The target was a cadherin domain of mouse protocadherin beta-6.

Target sequence: IRYSIPEETESGYLVAHLAKDLGFRVGELATRRARIHHRGNKELLQLDVETGNLLLKEKPDREALCGATEPCVLHFQIILENPVQFFQTELQLTDINDHSPEF

Starting antibody Fv, numbered sequentially along each chain: VH: QVQLVQSGAEVKKPGASVKVSCKASGYTSTKDYINWVRQATGQGLEWMGWIDLKYGATGYAQKFQGRVTMTRNTSISTAYMELSSLRSEDTAVYYCAREDESLDAIGLLYWGQGTTVTVSS VL: QSVLTQPPSVSAAPGQKVTISCSGSSSNIGNLEVSWYQQLPGTAPKLLIYDDDERPSGIPDRFSGSKSGTSATLGITGLQTGDEADYYCGTFDEESQQALVFGGGTKLTVL

Predicted starting complex, target first:
Amino acid sequence: IRYSIPEETESGYLVAHLAKDLGFRVGELATRRARIHHRGNKELLQLDVETGNLLLKEKPDREALCGATEPCVLHFQIILENPVQFFQTELQLTDINDHSPEF
Amino acid sequence: QVQLVQSGAEVKKPGASVKVSCKASGYTSTKDYINWVRQATGQGLEWMGWIDLKYGATGYAQKFQGRVTMTRNTSISTAYMELSSLRSEDTAVYYCAREDESLDAIGLLYWGQGTTVTVSS
Amino acid sequence: QSVLTQPPSVSAAPGQKVTISCSGSSSNIGNLEVSWYQQLPGTAPKLLIYDDDERPSGIPDRFSGSKSGTSATLGITGLQTGDEADYYCGTFDEESQQALVFGGGTKLTVL
Repeated sequence: IRYSIPEETESGYLVAHLAKDLGFRVGELATRRARIHHRGNKELLQLDVETGNLLLKEKPDREALCGATEPCVLHFQIILENPVQFFQTELQLTDINDHSPEF
Repeated sequence: QVQLVQSGAEVKKPGASVKVSCKASGYTSTKDYINWVRQATGQGLEWMGWIDLKYGATGYAQKFQGRVTMTRNTSISTAYMELSSLRSEDTAVYYCAREDESLDAIGLLYWGQGTTVTVSS
Repeated sequence: QSVLTQPPSVSAAPGQKVTISCSGSSSNIGNLEVSWYQQLPGTAPKLLIYDDDERPSGIPDRFSGSKSGTSATLGITGLQTGDEADYYCGTFDEESQQALVFGGGTKLTVL
């Protein structure tokens, strides 16, 4: 699954109803100790296991996270136990404004 | 400070069962799982399973399914691990260990002193 | 042998740097958290690294963790004789359905 947000999105933004998108019941994430694993990225996302919602933890800095790479796509996993499962998830940061003037 | 204190050493015959206790003291979080890890002499660490002290849910390593039972008594903050149908290869030091919710990750931060179980005929 | 493969031993002189590798697969290290444990002779294991590269309180920054692909690495700089111990990596493993699988361990000798 890939989600997309603008790079200037503020902390606390609801990125997705993750439990619903993955087909989990309410409370299943908490029972199975669900969490986010970032592949060496900053902790940008928070999983609220009580609601099943994926939230933006801090305002992203596209240059720091991706440099000149396009598209800017961040990879993370949602990990559950009992049984052990993981899901590959992607977050794309989009440039909401073309802030580079043309000359 | 968080401490995990285990019951004393046990000597058992093949075919018997052993039950090791692990009493948690100090401060615990609402999200504390007690893990059981064993180590035969000169060998590596082997995870056996976990129990949720609050709700009693368990997860066992497949190798021990059918032989291990983990229980708890919440009134005395104690977890138990029982291993049945003992064999000589079950001779090991058995540790209880737990995570700390402040880490928000898998990591066994607190360990008991270990309980030596010897299985010999 | 084990799902996670570590060298059986490493050695280096006091003050030097050593690395300890842990090789796994996409069912574990490649997609899941790695932790590292130190076991001094005659003692219970001690957590050194969690969540790939984080240190619990009280662990000095000369211990570091990293991973690339399906391999993780524990780095130890400024080696001291007190670092002589066995070191274990641990992770989830989806294939075997274990919430924690340990590597076979690496004995560090400080010469």

Every structure and binding effect described here was computed rather than measured.

The first candidate combined valine in place of heavy Gly107, in CDR-H3, with aspartate in place of light Asn31, in CDR-L1. Together the swaps were predicted to favor binding strongly. The starting antibody could not be placed reliably on the target, so there were no earlier contacts to compare. In the new model, light Asp31 lay against target Phe86, while heavy Val107 made no consistent contact with the target. Valine may have stiffened its loop, but neither swap could be credited alone. This candidate became the reference, the design on which further swaps were made and against which they were judged.

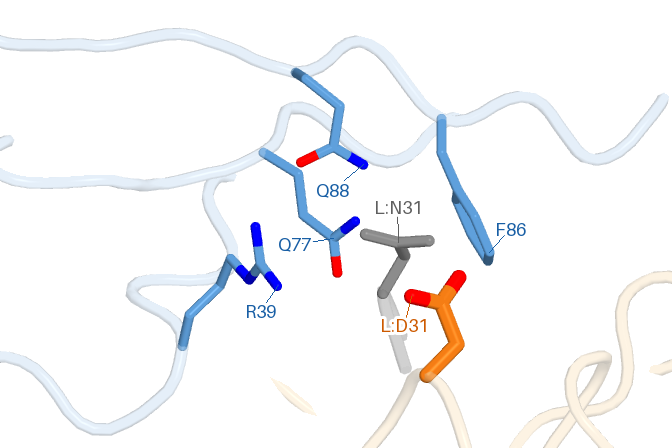
Aspartate (orange) in place of light Asn31 (gray), with target Arg39, Gln77, Phe86 and Gln88 (blue). Only one of the repeated predictions is pictured each time, with dashes for its possible hydrogen bonds; the description keeps to bonds found in a majority of the models.

For phenylalanine in place of heavy Thr58, in CDR-H2, the prediction in a word was worse, and by a wide margin. Both residues formed a hydrogen bond to target Asn82 through their backbone, so the large ring added no contact. Elsewhere, heavy Asp104 lost its packing against target His37, suggesting that the bulk disturbed how the antibody sat. Threonine was kept.

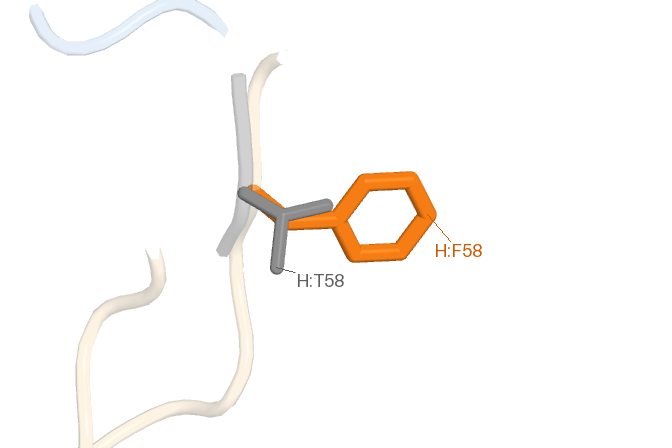
Phenylalanine in place of heavy Thr58, with no target residue near enough to be drawn.

With threonine in place of light Asp31, predicted binding was on par with the reference. Threonine rested against target Phe86 just as aspartate had, which suggested that this contact did not require a negative charge. The reference kept aspartate.

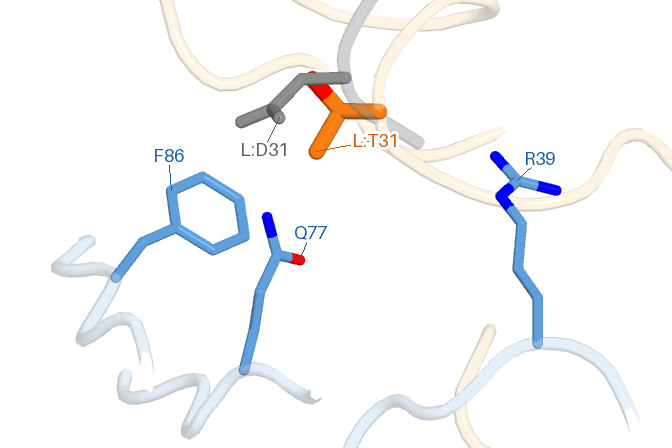
Threonine in place of light Asp31, with target Arg39, Gln77 and Phe86.

Glycine in place of heavy Tyr33, in CDR-H1, together with arginine in place of heavy Tyr55, in CDR-H2, greatly weakened predicted binding. In the reference, heavy Tyr33 had packed against target Arg33, and heavy Tyr55 had both touched and hydrogen-bonded to target Glu50. Arginine might in principle have paired with that glutamate, but the candidate yielded no dependable model of the complex. Removing the aromatic rings plausibly cost contact surface, although the effects of the two swaps could not be separated. Neither was kept.

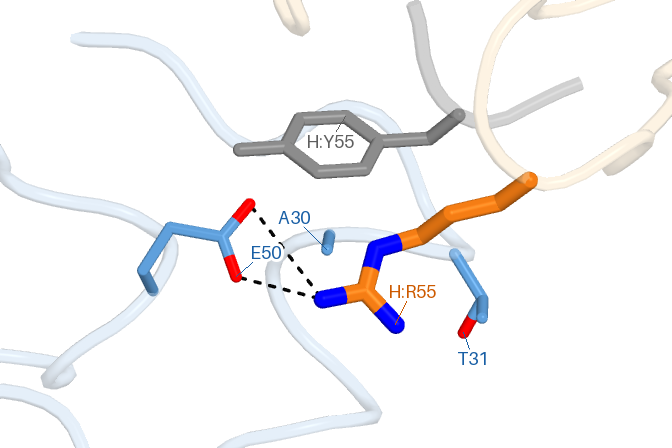
Arginine in place of heavy Tyr55, with target Ala30, Thr31 and Glu50.

When the binder took on isoleucine in place of light Phe92, in CDR-L3, its modelled engagement with the target was impaired. Isoleucine still reached target Val84 and Phe86. Light Ala99 gained contact with target Glu81, while heavy Asp104 ceased to pack against target His37. A side chain branched near the backbone may have fitted this hydrophobic patch less well than a flat ring. Phenylalanine stayed.

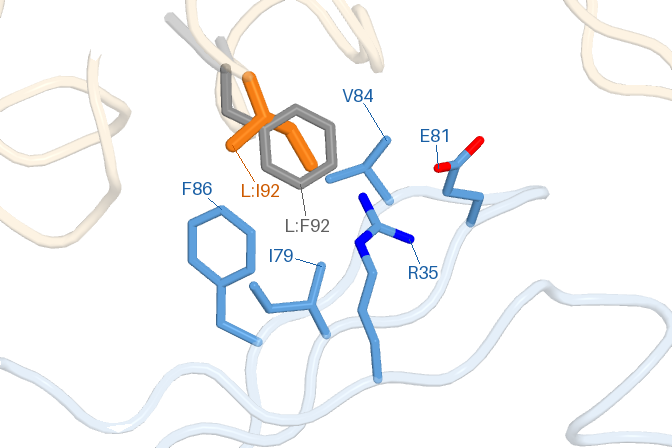
Isoleucine in place of light Phe92, with target Arg35, Ile79, Glu81, Val84 and Phe86.

Methionine in place of light Gln97, also in CDR-L3, was predicted to disfavor binding. Glutamine had lain against target Val84 and formed a hydrogen bond to its backbone. Methionine, similar in length but without an amide, kept only the packing, and heavy Asp104 again lost its packing against target His37. The missing hydrogen bond was a likely cause, and the swap was set aside.

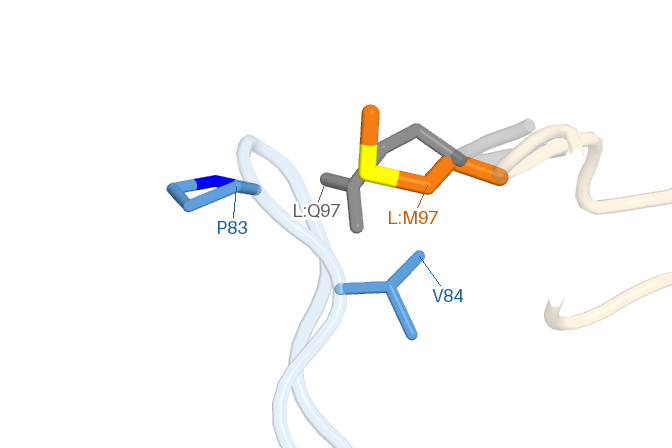
Methionine in place of light Gln97, with target Pro83 and Val84.

For glutamine in place of light Glu94, in CDR-L3, the computed verdict in a word was better. Both side chains leaned on target Phe86, so the main local difference was the loss of a negative charge. A neutral amide was probably easier to shield from water beside a hydrophobic ring. Elsewhere, heavy Tyr55 gained contact with target Val49, and heavy Asp104 lost a backbone hydrogen bond to target Arg35. This candidate became the reference.

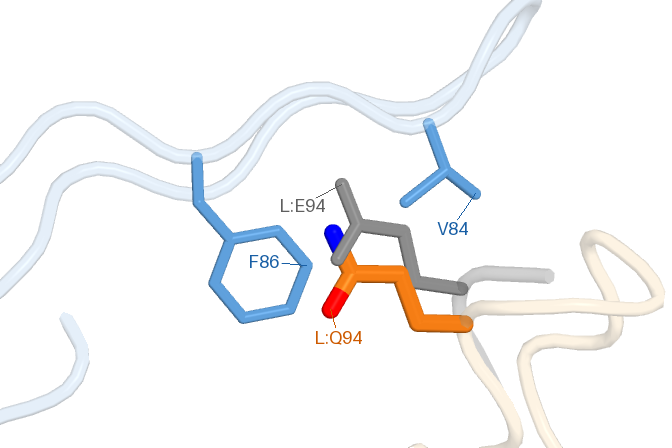
Glutamine in place of light Glu94, with target Val84 and Phe86.

The candidate with leucine in place of light Phe92 was expected to bind about as tightly as the reference. Phenylalanine had spanned target Ile79, Val84 and Phe86, whereas leucine met only Phe86. Heavy Asp104 regained its backbone bond to target Arg35 but lost its packing against target His37 and its bond to the backbone of target His38. The contacts did not explain why these losses were tolerated. Phenylalanine was retained.

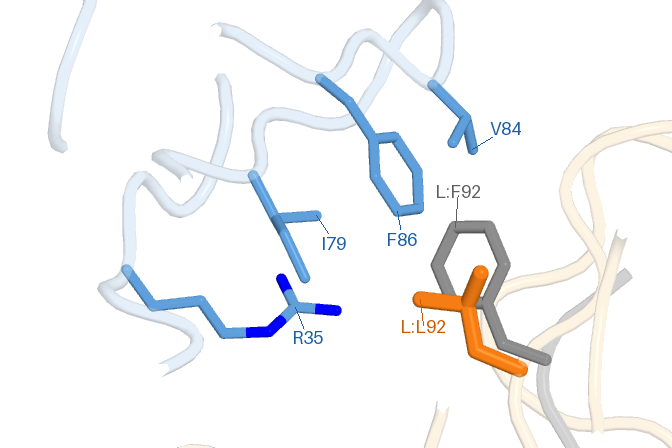
Leucine in place of light Phe92, with target Arg35, Ile79, Val84 and Phe86.

Valine in place of heavy Tyr55 left predicted binding essentially unchanged. Tyrosine had touched target Ala30, Val49 and Glu50 and hydrogen-bonded to the glutamate, while the shorter valine held no lasting contact. Heavy Asp104 recovered its backbone bond to target Arg35. The tyrosine's contacts apparently contributed little or were compensated, and the reference stood.

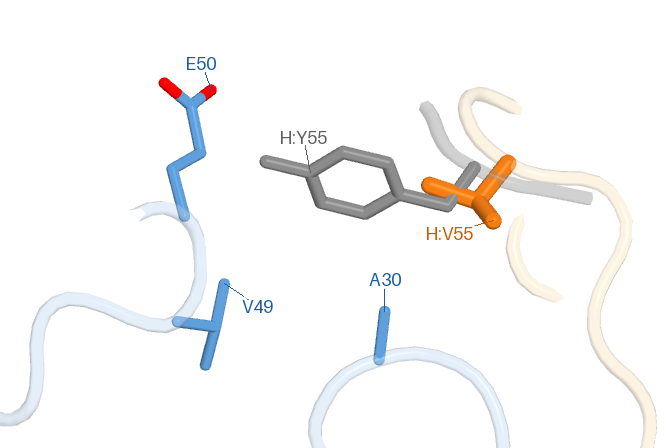
Valine in place of heavy Tyr55, with target Ala30, Val49 and Glu50.

Once the binder carried arginine in place of light Gln97, its engagement was predicted to suffer. Arginine remained against target Val84 but lost the hydrogen bond to its backbone, and a regained backbone bond from heavy Asp104 to target Arg35 did not make up the difference. Arginine can donate hydrogen bonds, so this result, taken with that for methionine, suggested that glutamine's particular reach and geometry mattered. Glutamine stayed.

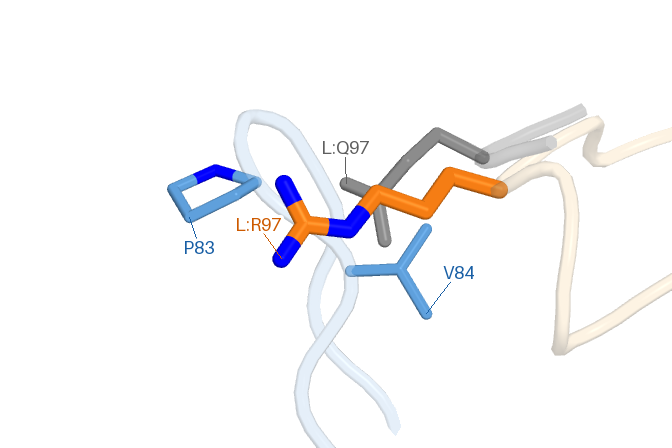
Arginine in place of light Gln97, with target Pro83 and Val84.

Leucine in place of light Asp31 had a neutral influence on computed binding. In this reference, aspartate only grazed target His37, Arg39, Gln77 and Phe86. Leucine packed against that phenylalanine and made a backbone hydrogen bond to target Arg39. Contact with target Ile79 passed from light Phe92 to light Leu32, and light Gln94 reached target Val84. Heavy Asp104 exchanged a hydrogen bond to target His38 for a backbone bond to target Arg35. Gains and losses seemed to balance, and the swap was not carried forward.

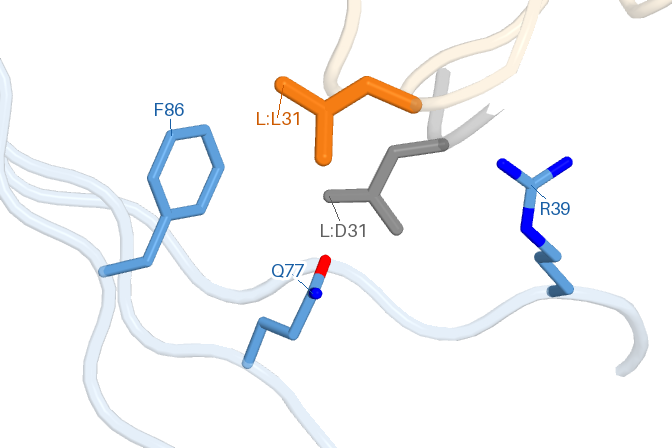
Leucine in place of light Asp31, with target Arg39, Gln77 and Phe86.

Serine in place of heavy Ala57, in CDR-H2, gave a prediction best summed up as neutral. Alanine's methyl group had sat against target Thr31, while the more polar serine merely brushed target Ala30 and Thr31. That small contact appeared to matter little. Alanine remained.

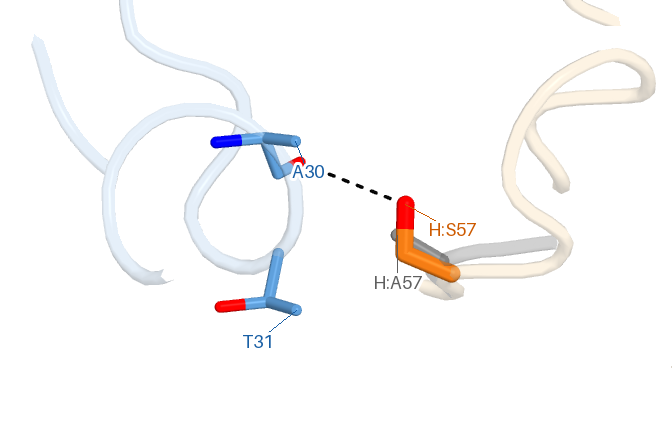
Serine in place of heavy Ala57, with target Ala30 and Thr31.

With isoleucine in place of heavy Ala105, in CDR-H3, the candidate was predicted to bind more tightly than the reference. Alanine had made no persistent contact, and isoleucine reached just far enough to skim target Arg35, His37 and Ile79. The larger hydrophobic side chain may have filled a gap or steadied the loop, although such faint contacts did not fully explain the gain. This candidate became the reference.

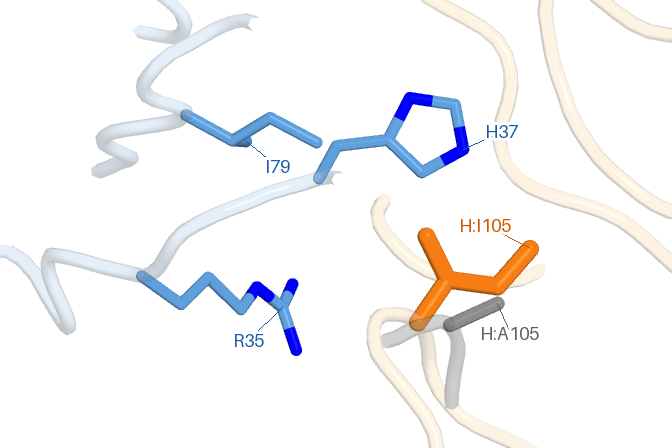
Isoleucine in place of heavy Ala105, with target Arg35, His37 and Ile79.

Isoleucine in place of light Phe92, now tried on this reference, sharply weakened predicted binding. It kept target Val84 and Phe86 but lost target Ile79, which light Leu32 picked up. Heavy Asp104 gained hydrogen bonds to target Arg35 and His37 while losing one to target His38. Since leucine had earlier given up target Ile79 without penalty, isoleucine's shape was a likelier cause than that lost contact alone. The swap was rejected.

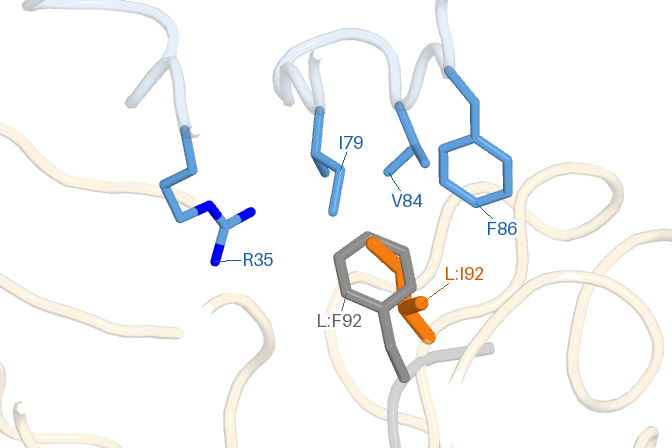
Isoleucine in place of light Phe92, with target Arg35, Ile79, Val84 and Phe86.

When the binder took on histidine in place of light Leu32, in CDR-L1, its expected engagement was impaired. Leucine had nestled against the rings of target His37 and Phe86, but histidine made only glancing contact with them and with target Gln77. Neighboring light Asp31 lost its hydrogen bond to that glutamine, although heavy Asp104 gained the backbone bond to target Arg35. A polar ring seemed a poor substitute for leucine's nonpolar surface, and leucine was kept.

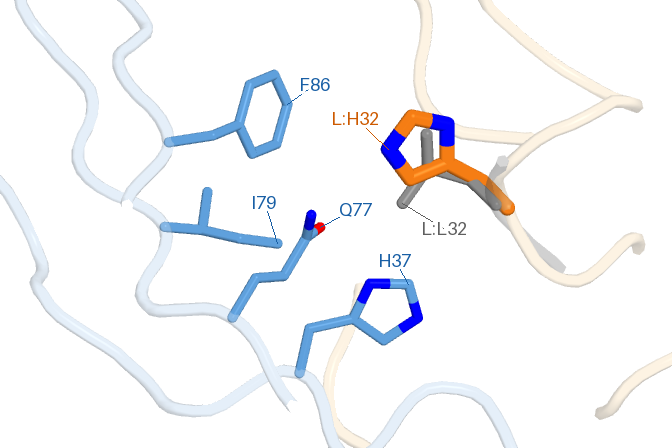
Histidine in place of light Leu32, with target His37, Gln77, Ile79 and Phe86.

Histidine in place of heavy Lys54, in CDR-H2, neither favored nor disfavored predicted binding. Lysine had formed a salt bridge with target Glu50, which the shorter, mostly uncharged histidine scarcely reached. The bridge may have been worth little because water competes well for charged groups. The reference was unchanged.

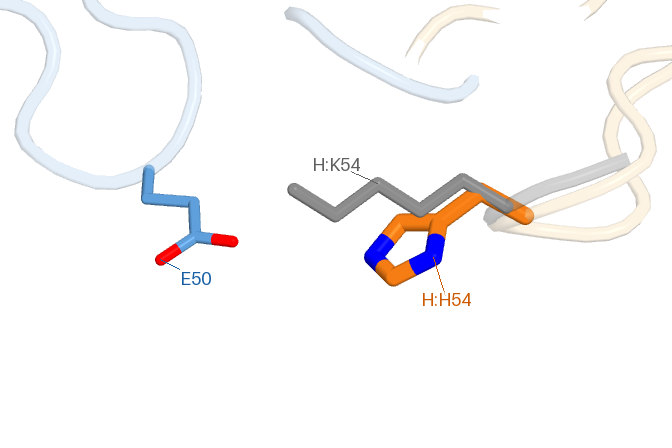
Histidine in place of heavy Lys54, with target Glu50.

For tyrosine in place of light Leu32, the prediction in a word was worse. Tyrosine stayed against target His37 and added a hydrogen bond to target Gln77, but no longer packed against target Phe86. Target Arg39 lost its salt bridge with light Asp31 and lay near the like-charged light Lys67. Heavy Asp104 lost its hydrogen bonds to target His38 while gaining the backbone bond to target Arg35. As with histidine, a ring appeared to disrupt the surrounding contacts, so leucine stayed.

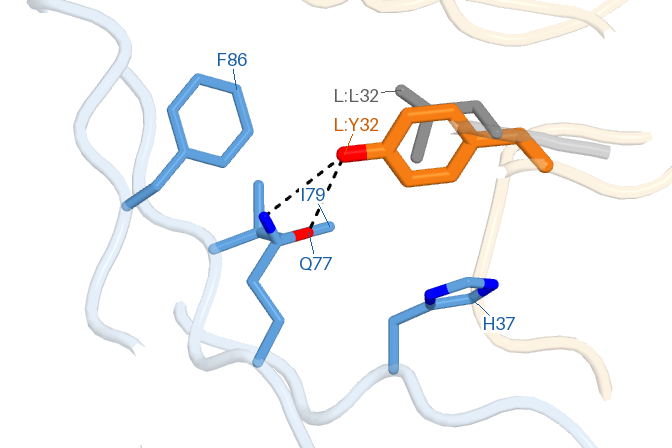
Tyrosine in place of light Leu32, with target His37, Gln77, Ile79 and Phe86.

With methionine in place of light Phe92, modelled binding was looser than in the reference. Methionine retained target Ile79 and Phe86 but not Val84. Across the interface, heavy Lys54 and Tyr55 lost their polar links to target Glu50, and the tyrosine came away from target Ala30. Those heavy-chain contacts had each seemed dispensable, so methionine's flexibility may also have carried a cost. The swap was not kept.

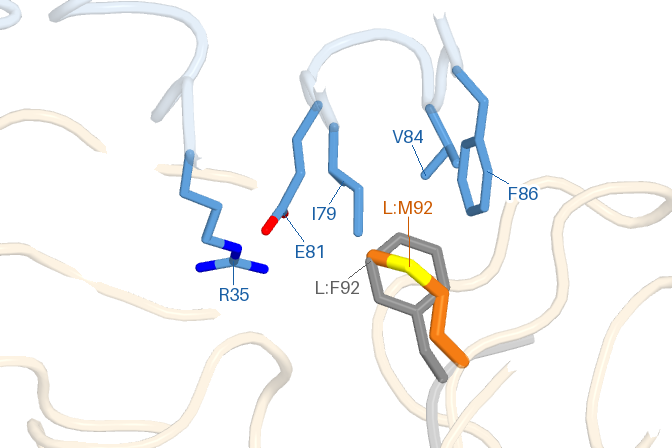
Methionine in place of light Phe92, with target Arg35, Ile79, Glu81, Val84 and Phe86.

The best design overall carried heavy Ile105 and Val107 with light Asp31 and Gln94. It was predicted to bind far better than the start, and its interface was modelled with confidence.

Its sequence was: VH: QVQLVQSGAEVKKPGASVKVSCKASGYTSTKDYINWVRQATGQGLEWMGWIDLKYGATGYAQKFQGRVTMTRNTSISTAYMELSSLRSEDTAVYYCAREDESLDIIVLLYWGQGTTVTVSS VL: QSVLTQPPSVSAAPGQKVTISCSGSSSNIGDLEVSWYQQLPGTAPKLLIYDDDERPSGIPDRFSGSKSGTSATLGITGLQTGDEADYYCGTFDQESQQALVFGGGTKLTVL

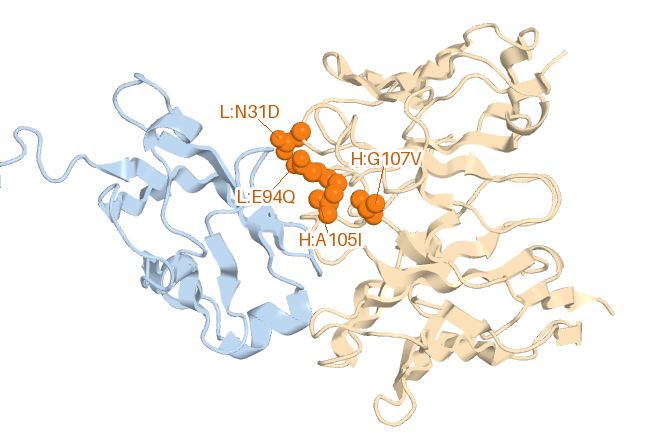
The whole final complex, with the target in pale blue, the binder in pale orange and the side chains that differ from the start as orange spheres.

The predictions favored a binder whose light chain covered the hydrophobic patch of target Ile79, Val84 and Phe86, along with nearby target His37. That called for phenylalanine at light 92, with leucine tolerated when tried, and for leucine at light 32. Glutamine was preferred at light 94, beside target Phe86, and at light 97, where it bonded to the target backbone. Isoleucine outranked alanine at heavy 105. Light 31 accepted aspartate, threonine or leucine, although in the final model its aspartate paired with target Arg39 and Gln77. Heavy 54, 55 and 57 each tolerated a swap that reduced contact.

In the final model, heavy Tyr33, Trp50 and Glu99 met target Arg33 with aromatic packing and a salt bridge, heavy Asp104 engaged target Ile36, His37 and His38, and light Glu33 bonded to target His37. None of these binder residues was varied alone, so their individual worth remained uncertain. The predictions argued against isoleucine or methionine at light 92, histidine or tyrosine at light 32, methionine or arginine at light 97, phenylalanine at heavy 58, and glycine at heavy 33 combined with arginine at heavy 55.